# Antibody Fv recognition of a Lar family restriction alleviation protein

The target is a restriction alleviation protein of the Lar family.

Target sequence: MKPMMNDDGLLECPFCGGISAYKDYCHHRSMHNVACGDCGCGTDEWLYEEGAVKSWNTRNGHLYTADDYKQDAVERANGL

Starting Fv, numbered sequentially along each chain: VH: EVQLVQSGAEVKKPGESLKISCQAFGYTFTDYHIEWIRQMPGQGLEWIGLIYVEESFANYNENFKGQATLSADKSSSTAYLQWSSLKASDTAMYFCARFNVHSEDDYLKFYWGQGTMVTVSS VL: DVVMTQTPLSLPVTPGEPASISCTSGQSSHQLILPFFIHWYLQKPGQSPKLLIYKASNRFSGVPDRFSGSGSGTDFTLKISRVEAEDVGVYFCSQDFQLPRTFGQGTKLEIK

Predicted structure:
């Protein structure tokens, strides 16, 4: 069963299951991370947002992307 | 057309300071970081640091903390690299660059300045 | 710091022959996503480095199709199927997933 992905393209939190993950940027360190808005769990800091997102979206050796959810969006648009 | 134009070559003596400039054209200067990289003669590339122009905050390679100072002047769209107390081993080509990855199309365009040759002779 | 190890450092090639350059990341964490942050540059004599291959395997706009990149985990390869005189220069791999940015030592490609 694949994890849920929120509207920002971020997986549910691996610790609490919440769907409030968000992209964050530290202006002081010029670094990006992803954090859970519910429990505060997050990725390490990354030079680019892409690294933070990919790190967060990797579960059990699989990187989840929008392509993994593309069929679900097609089925919703078509009323299936 | 994004372009980074650097100040001209410099010849220095050990103990002198350096200040080189990098003027940005063709984009909104405060929207991107400016990064600095040096290349010693016949050698590879060393990352010096980056400056977040909007906040005028810099992140440095630990090897160059205390030697390098990055700054930016938003009104002239110009970034600066300052180097205190030069040594002969600081002889290098110094590049500024704009590297960003916010989206695949926009942030895979890497722009380098033409380089500033700095020679420190004893 | 992430060490990028490049081999060979010197690569004399007869025109029309293939060339291959290896790059290995010293960092073992995040290996599944590492290729997304590995790039190849060509620095021609007297010039700034120019992007050649991005995210391990994608040719940058305007790069001839004789250039290809591949790799996964920590091991990456740049290949030139038929070397031309204009390919002379120094080739660098780089990583941009961690600060400080780091680069391979460079491979000087020369026509012999």
């Amino acid at each position: 069963m694949k994890p849920m992905m929120n509207d920002d393209g971020l997986l549910e939190c691996p610790f609490c299951g919440g769907i409030s993950a968000y992209k964050d940027y530290c202006h002081h360190r010029s670094m990006h991370n992803v954090a859970c808005g519910d429990c505060g769990c997050g990725t390490d800091e990354w030079l680019y947002e892409e690294g933070a997102v990919k790190s967060w979206n990797t579960r059990n050796g699989h990187l989840y992307t929008a392509d993994d959810y593309k069929q679900d969006a097609v089925e919703r648009a078509n009323g299936l | 057309e994004v372009q980074l134009v650097q100040s001209g070559a410099e010849v220095k003596k050990p103990g002198e300071s350096l200040k080189i400039s990098c003027q940005a054209f063709g984009y909104t200067f405060t929207d991107y970081h400016i990064e600095w990289i040096r290349q010693m003669p016949g050698q590879g590339l060393e990352w010096i640091g980056l400056i977040y122009v909007e906040e005028s905050f810099a992140n440095y390679n630990e090897n160059f903390k205390g030697q390098a100072t990055l700054s930016a002047d938003k009104s002239s769209s110009t970034a600066y690299l300052q180097w205190s107390s030069l040594k002969a081993s600081d002889t290098a080509m110094y590049f500024c660059a704009r590297f960003n990855v916010h989206s695949e199309d926009d942030y895979l365009k890497f722009y380098w300045g033409q380089g500033t040759m700095v020679t420190v002779s004893s | 710091d992430v060490v990028m190890t490049q081999t060979p450092l010197s690569l004399p090639v007869t025109p029309g022959e293939p060339a291959s350059i290896s790059c290995t990341s010293g960092q073992s964490s995040h290996q599944l996503i590492l290729p997304f942050f590995i790039h190849w540059y060509l620095q021609k004599p007297g010039q700034s480095p120019k992007l050649l291959i991005y995210k391990a395997s994608n040719r940058f706009s305007g790069v001839p199709d004789r250039f290809s990149g591949s790799g996964s985990g920590t091991d990456f390869t740049l290949k030139i199927s038929r070397v031309e005189a204009e390919d002379v220069g120094v080739y660098f791999c780089s990583q941009d997933f961690q600060l400080p940015r780091t680069f391979g030592q460079g491979t000087k490609l020369e026509i012999k």

All structures and outcomes here are computed predictions, and none has been confirmed by experiment.

1. The first candidate combines heavy p.Asn100Pro in CDR-H3 with light p.Phe97Met in CDR-L3. Heavy Asn100 only grazes target Tyr48, while light Phe97 rests against target Trp46. The binder bearing both is predicted to stick to the target better than the starting design, and becomes the baseline. The new residues keep the same partners, but heavy Phe99 now meets target Leu47 and Tyr48, and the hydrogen bond to Tyr48 passes from light Arg101 to light Asp96. Proline may brace its loop and methionine may adapt to the indole, though this pair cannot apportion the credit.

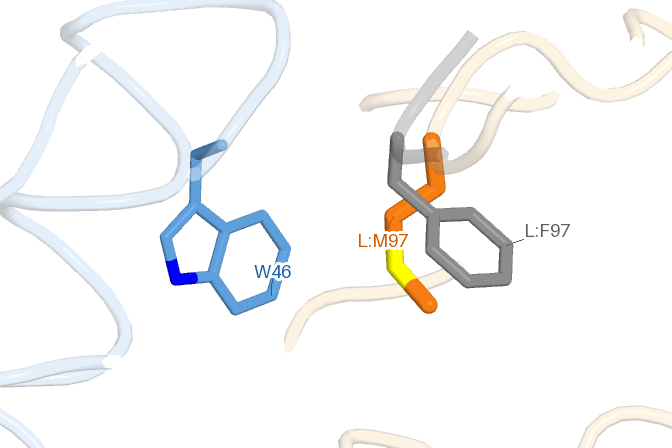
Light p.Phe97Met beside target Trp46, with the old side chain gray, the new one orange and target residues blue. Throughout, dashed lines are the polar contacts of just the one model drawn; a bond that most other predictions lack is treated as absent in the text.

2. Light p.Asp96Thr alters a CDR-L3 residue that lies against target Tyr48 and hydrogen-bonds to it. Introduce it and what you get is a steep decline in predicted binding. The model finds no dependable placement for the binder. Threonine is neutral and branched near the backbone, so it may reproduce neither the carboxylate's reach nor its local structural role.

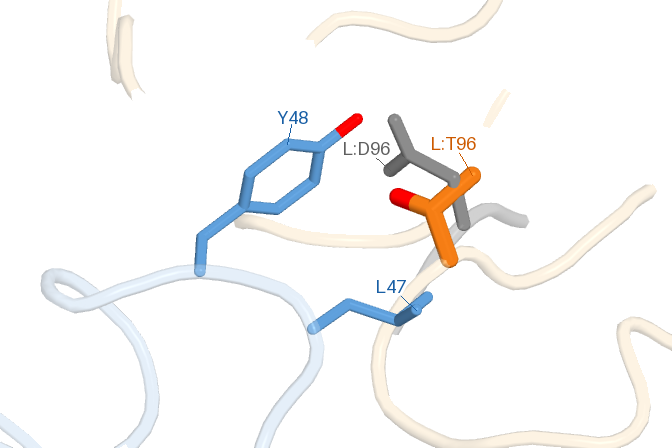
Light p.Asp96Thr with target Leu47 and Tyr48.

3. Heavy p.Ser103Tyr enlarges a CDR-H3 residue that touches target Tyr48 and Glu50 and hydrogen-bonds to the latter. The binder bearing it is expected to engage the target less tightly than the baseline does. Tyrosine touches both partners without the hydrogen bond, and light Leu32 loses target Leu63. In this setting, the ring's extra surface apparently fails to offset those losses.

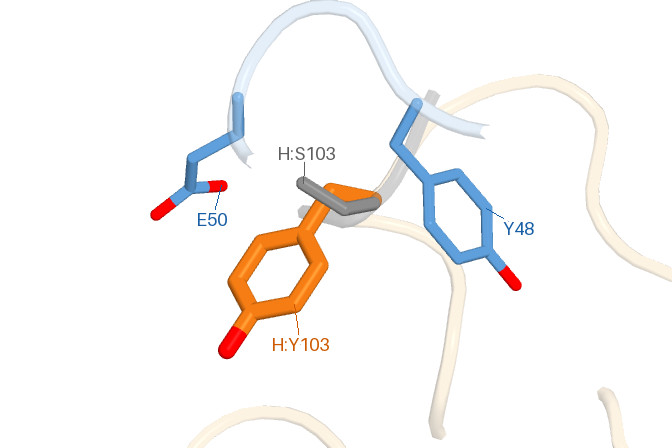
Heavy p.Ser103Tyr with target Tyr48 and Glu50.

4. Heavy p.Ser103Tyr is now paired with light p.Arg101Phe in CDR-L3. The serine contacts target Tyr48 and Glu50, whereas the arginine has no consistent target partner. With both changes, predicted binding weakens sharply, and no reliable complex emerges. The decline exceeds that of the tyrosine alone, suggesting that removing the arginine or adding a second ring is costly in this combination. The contacts do not reveal why.

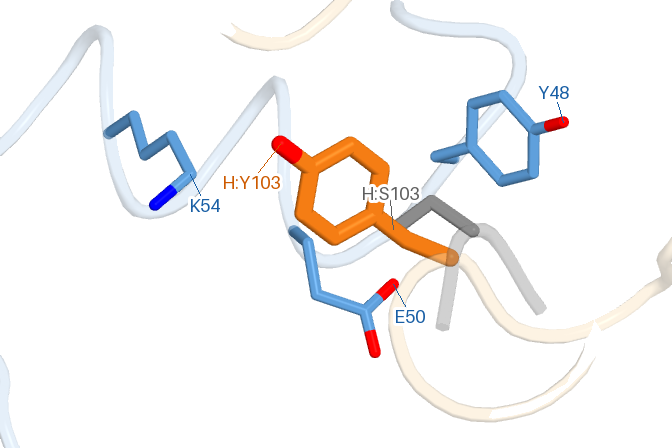
Heavy p.Ser103Tyr with target Tyr48, Glu50 and Lys54.

5. This candidate carries heavy p.Glu55Phe, p.Phe57Gln and p.Ser103Asn, with light p.Phe37Leu. In CDR-H2, Glu55 hydrogen-bonds to target Tyr25 and Phe57 leans on target Arg29. Heavy Ser103 bonds to target Glu50 and, like light Phe37 in CDR-L1, touches target Tyr48. The variant is predicted to bind the target much worse, and its position is uncertain. Two polar partners and two contacting rings are replaced together, so no single cause can be assigned.

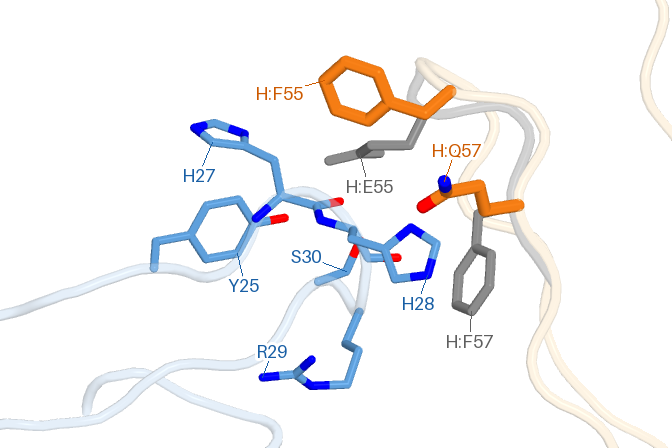
Heavy p.Glu55Phe and p.Phe57Gln, laid onto the baseline pose, with target Tyr25, His27, His28, Arg29 and Ser30.

6. Heavy p.Glu55Tyr, p.Phe57Tyr and p.Ser103Tyr accompany light p.Leu32Ala. The old heavy residues meet target Tyr25, Arg29 and the Tyr48–Glu50 pair respectively, and light Leu32 in CDR-L1 covers target His62 and Leu63. With these changes, the modelled binder appears to bind less tightly. Heavy Tyr55 reaches target His27 and heavy Tyr57 adds target His28, but the hydrogen bonds to Tyr25 and Glu50 disappear. Light Ala32 merely brushes target Thr58 and Gly61. The added rings may not make up for the lost bonds and shortened side chain.

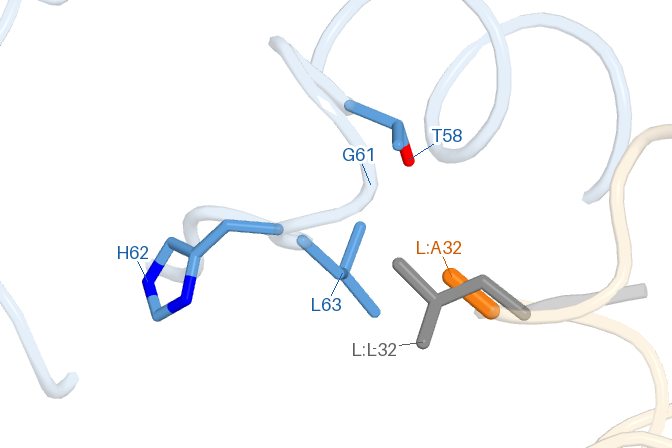
Light p.Leu32Ala with target Thr58, Gly61, His62 and Leu63.

7. Light p.Met97Phe restores the original residue where methionine lies against target Trp46. The binder bearing it is predicted to stick to the target worse than the baseline. Phenylalanine touches the same tryptophan, so contacts alone do not explain the difference, although a flexible thioether may fit better than a rigid ring. The reversal shows that methionine contributes to the prediction when heavy Pro100 is present.

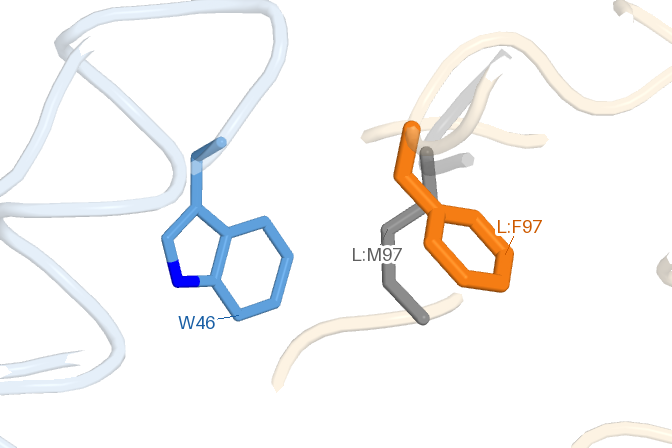
Light p.Met97Phe beside target Trp46.

8. Light p.Phe36Leu changes a CDR-L1 ring that sits against target Lys54, in a helix, and Leu63, in a loop. Introduce it and what you get is a large decline in computed binding, with no trustworthy binding arrangement. Leucine is still hydrophobic, but it probably lacks the broad, flat face needed to span the lysine's hydrocarbon stem and the target leucine.

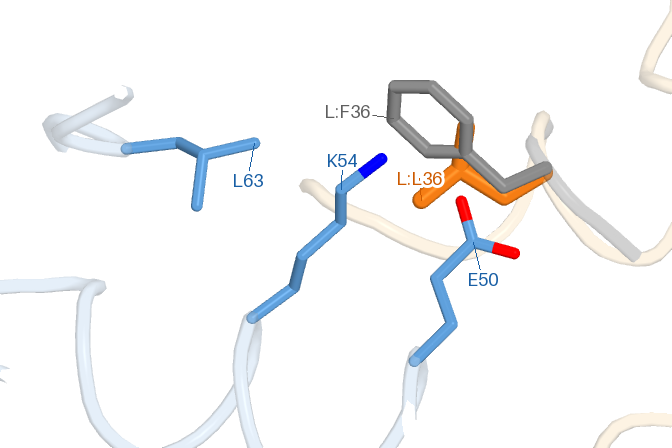
Light p.Phe36Leu with target Glu50, Lys54 and Leu63.

9. Heavy p.Pro100Glu replaces a residue that only skims target Tyr48. The binder bearing it is predicted to engage the target less tightly than the baseline does. Glutamate makes equally little contact, but heavy Phe99 leaves target Leu47 and Tyr48, and light Arg101 regains its hydrogen bond to Tyr48. This resembles the starting arrangement with asparagine, suggesting that proline acts by shaping CDR-H3 and positioning its neighbour.

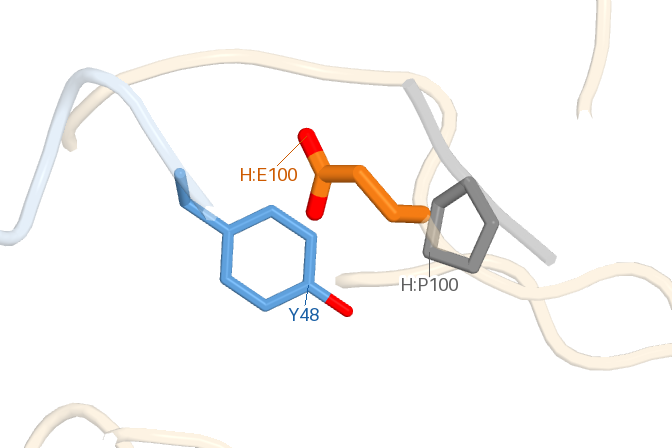
Heavy p.Pro100Glu beside target Tyr48.

10. Light p.Phe36His puts a different ring at the position facing target Lys54 and Leu63. With this change, predicted binding weakens greatly, and the model cannot settle on a complex. Imidazole is aromatic but smaller and more polar than a phenyl ring. Taken with the leucine result, this suggests that the site rewards size and nonpolar surface together.

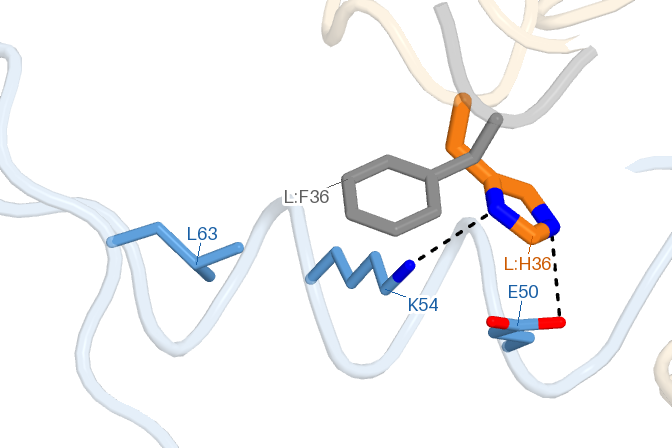
Light p.Phe36His with target Glu50, Lys54 and Leu63.

11. Heavy p.Tyr52Arg and p.Ser103Arg are joined by light p.Phe36Ile and p.Phe37Tyr. Heavy Tyr52 in CDR-H2 touches target Ser30, and heavy Ser103 meets target Tyr48 and Glu50. Light Phe36 spans target Lys54 and Leu63, and light Phe37 touches Tyr48. The variant is expected to bind far worse, with no credible placement. Losing the ring at light 36 is a plausible cause given the single changes there, but the other three may also contribute.

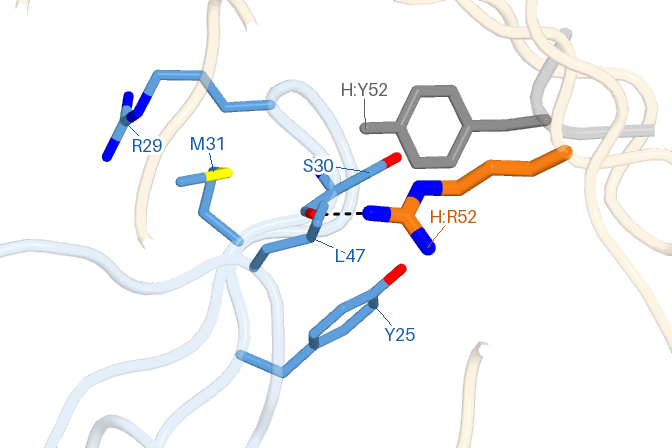
Heavy p.Tyr52Arg with target Tyr25, Arg29, Ser30, Met31 and Leu47.

12. Light p.Leu32Met exchanges the branched side chain against target His62 and Leu63 for a linear one. With it, the binder appears in the model to bind less tightly. Methionine contacts only target Gly61. Leucine's compact shape probably fits this loop better, so hydrophobicity alone seems insufficient.

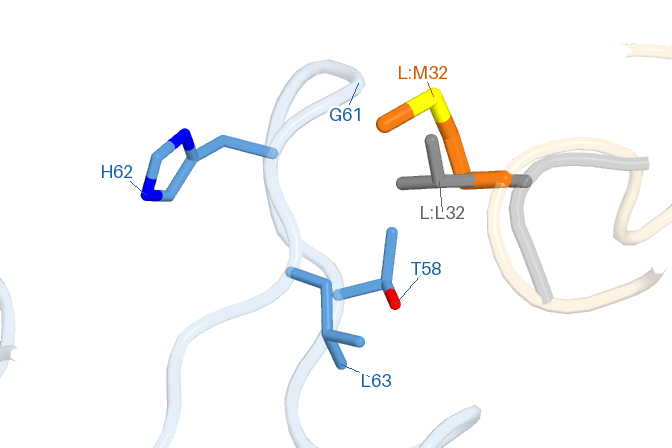
Light p.Leu32Met with target Thr58, Gly61, His62 and Leu63.

13. This candidate has heavy p.Glu55Tyr and p.Phe57Asn, with light p.Leu32Tyr and p.Met97Lys. The old residues contact, in order, target Tyr25, Arg29, the His62–Leu63 pair and Trp46. The binder bearing all four is predicted to stick far worse than the baseline. Heavy Tyr55 touches Tyr25 and target His27, hydrogen-bonding to the latter, and heavy Asn57 bonds to the backbone of target His28. Light Tyr32 touches only target Gly61, while light Lys97 stays against Trp46. Lost packing and a charge at a formerly nonpolar contact may outweigh the new bonds, though neither effect is isolated.

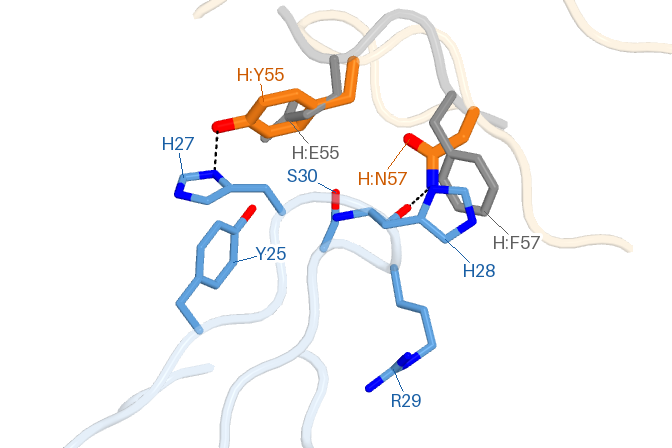
Heavy p.Glu55Tyr and p.Phe57Asn with target Tyr25, His27, His28, Arg29 and Ser30.

14. Heavy p.Tyr52Asp, p.Glu55Tyr and p.Ser103Tyr come with light p.Leu32Ala. Beforehand, these positions meet target Ser30, Tyr25, the Tyr48–Glu50 pair and the His62–Leu63 pair respectively. Introduce them and what you get is a decline in predicted binding. Heavy Asp52 takes over the hydrogen bond to Tyr25, heavy Tyr55 touches target His27, and heavy Phe57 shifts from target Arg29 to His27. Light Leu99 gains target Met31, but heavy Tyr103 has no lasting contact and light Ala32 scarcely reaches target Thr58 and Gly61. Those last two losses may outweigh the gains.

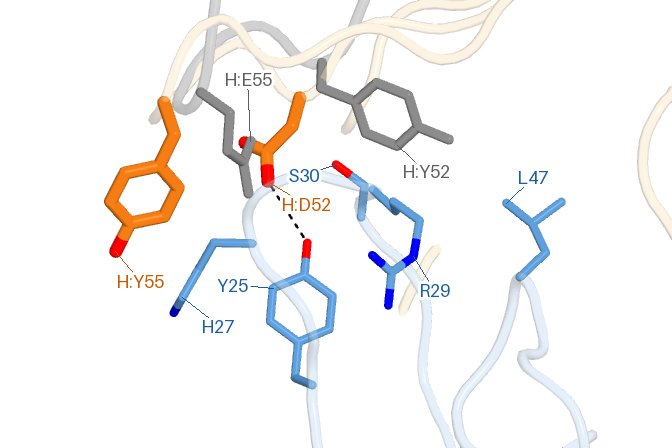
Heavy p.Tyr52Asp and p.Glu55Tyr with target Tyr25, His27, Arg29, Ser30 and Leu47.

15. Heavy p.His33Phe, p.Tyr52Ser, p.Phe57Tyr and p.Phe99Arg span all three heavy CDRs. His33 has no regular target partner, Tyr52 touches target Ser30, Phe57 touches target Arg29, and Phe99 covers target Leu47 and Tyr48. The binder bearing them is predicted to engage the target more tightly, and becomes the baseline. On the heavy chain, Phe33 now meets Leu47, Ser52 hydrogen-bonds to Ser30, and Tyr57 lies along target His28 and Arg29. Heavy Arg99 and the backbone of heavy Pro100 both bond to Tyr48, as light Asp96 gives up its bond. Heavy Glu55 switches from target Tyr25 to His27, and light Leu32 loses target Leu63. A nonpolar partner for Leu47 alongside polar partners for Tyr48 and Ser30 may explain the gain, which belongs to the set as a whole.

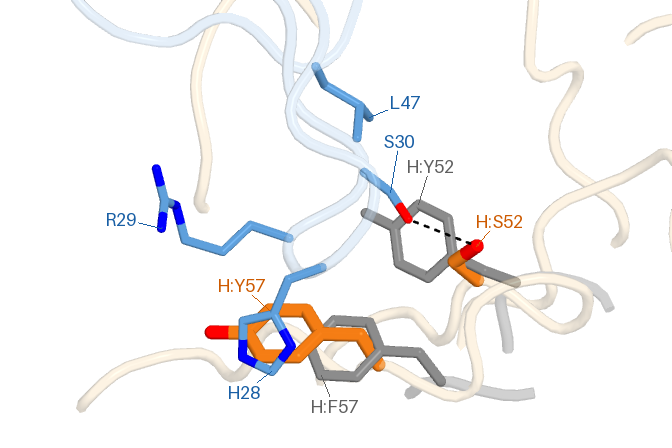
Heavy p.Phe57Tyr and p.Tyr52Ser with target His28, Arg29, Ser30 and Leu47.

16. Heavy p.Ser103Tyr is tried on the new baseline, where serine touches target Tyr48 and hydrogen-bonds to target Glu50. With it, predicted binding holds roughly steady, and serine is retained. Tyrosine rests against both residues without the bond, while light Phe37 loses contact with both. The ring seems to trade one set of contacts for another. Since the same change was costly earlier, the value of serine's bond evidently depends on its surroundings.

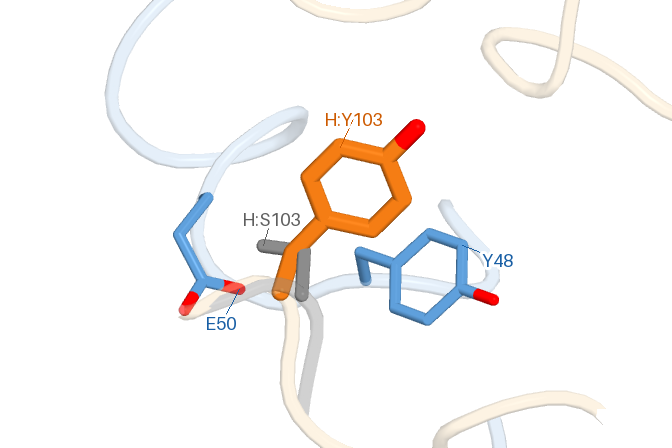
Heavy p.Ser103Tyr with target Tyr48 and Glu50.

17. Light p.Arg101Phe replaces an arginine that still has no consistent target contact. The variant is predicted to bind better, and becomes the baseline. Phenylalanine meets target Leu47, plausibly extending the nonpolar cover provided by heavy Phe33. The same change fared badly in candidate 4, but that design included heavy Tyr103 and lacked the four later heavy changes, and either difference could matter.

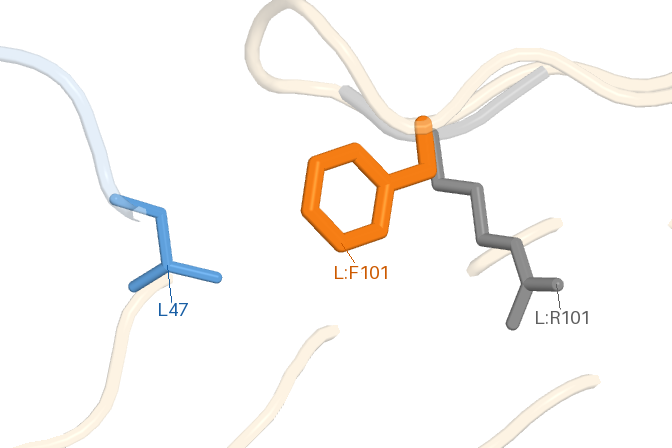
Light p.Arg101Phe beside target Leu47.

18. Light p.Phe36Leu is tried on this baseline, where the ring still spans target Lys54 and Leu63. With it, the modelled binder appears to bind less tightly. Leucine touches Lys54 and target Glu50 but misses Leu63, and light Phe37 moves from target Tyr48 and Glu50 to Trp46. The complex keeps a defined pose this time, yet the smaller side chain again seems unable to bridge helix and loop.

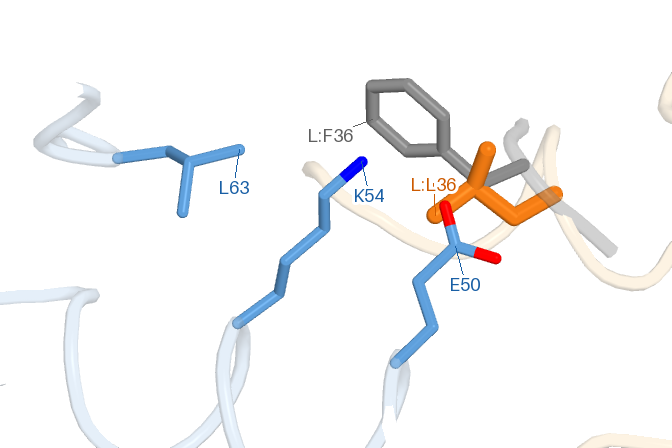
Light p.Phe36Leu with target Glu50, Lys54 and Leu63.

The best design is candidate 17, predicted to bind far better than the starting Fv and modelled with a confident interface. It carries heavy p.His33Phe, p.Tyr52Ser, p.Phe57Tyr, p.Phe99Arg and p.Asn100Pro, together with light p.Phe97Met and p.Arg101Phe.

Final sequence: VH: EVQLVQSGAEVKKPGESLKISCQAFGYTFTDYFIEWIRQMPGQGLEWIGLISVEESYANYNENFKGQATLSADKSSSTAYLQWSSLKASDTAMYFCARRPVHSEDDYLKFYWGQGTMVTVSS VL: DVVMTQTPLSLPVTPGEPASISCTSGQSSHQLILPFFIHWYLQKPGQSPKLLIYKASNRFSGVPDRFSGSGSGTDFTLKISRVEAEDVGVYFCSQDMQLPFTFGQGTKLEIK

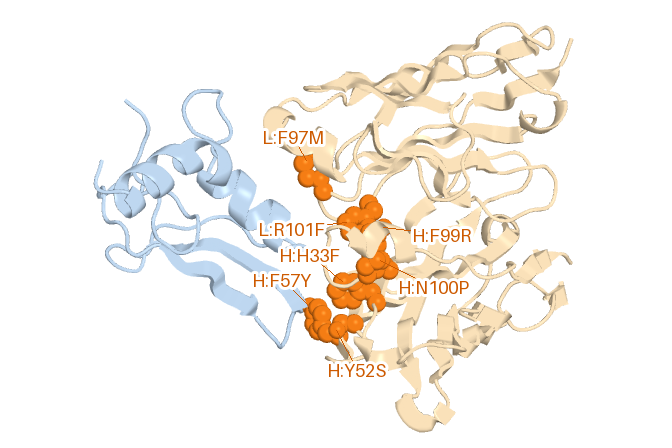
The final complex, with the target pale blue, the binder pale orange and the side chains that differ from the start as orange spheres.

The predictions favor a binder that surrounds the target's Trp46–Tyr48 loop with chemistry matched to each residue. Target Trp46 prefers methionine to phenylalanine at light 97, with light His30 and Ile33 alongside. Target Leu47 takes nonpolar cover from heavy Phe33, heavy Leu50 and light Phe101. Target Tyr48 takes hydrogen bonds from heavy Arg99 and the backbone of heavy Pro100, whose ring probably shapes the loop.

On the neighbouring helix, the predictions favor a large nonpolar ring at light 36, bridging target Lys54 and Leu63. Target Glu50 is met by a salt bridge from light Lys55, a hydrogen bond from heavy Ser103 and packing from light Phe37. Branched light Leu32 suits target Gly61 and His62. In CDR-H2, the favored combination is small, polar Ser52 for target Ser30, Glu55 for target His27 and aromatic Tyr57 for target His28 and Arg29, although none is tested alone.

The predictions argue against leucine or histidine at light 36, methionine at light 32, glutamate at heavy 100 and, at least while it bonds to target Tyr48, exchanging light Asp96 for threonine. Tyrosine at heavy 103 is neutral at best. New hydrogen bonds should not be assumed to repay lost packing, and a change that disappoints in one combination can merit another look once its neighbours differ.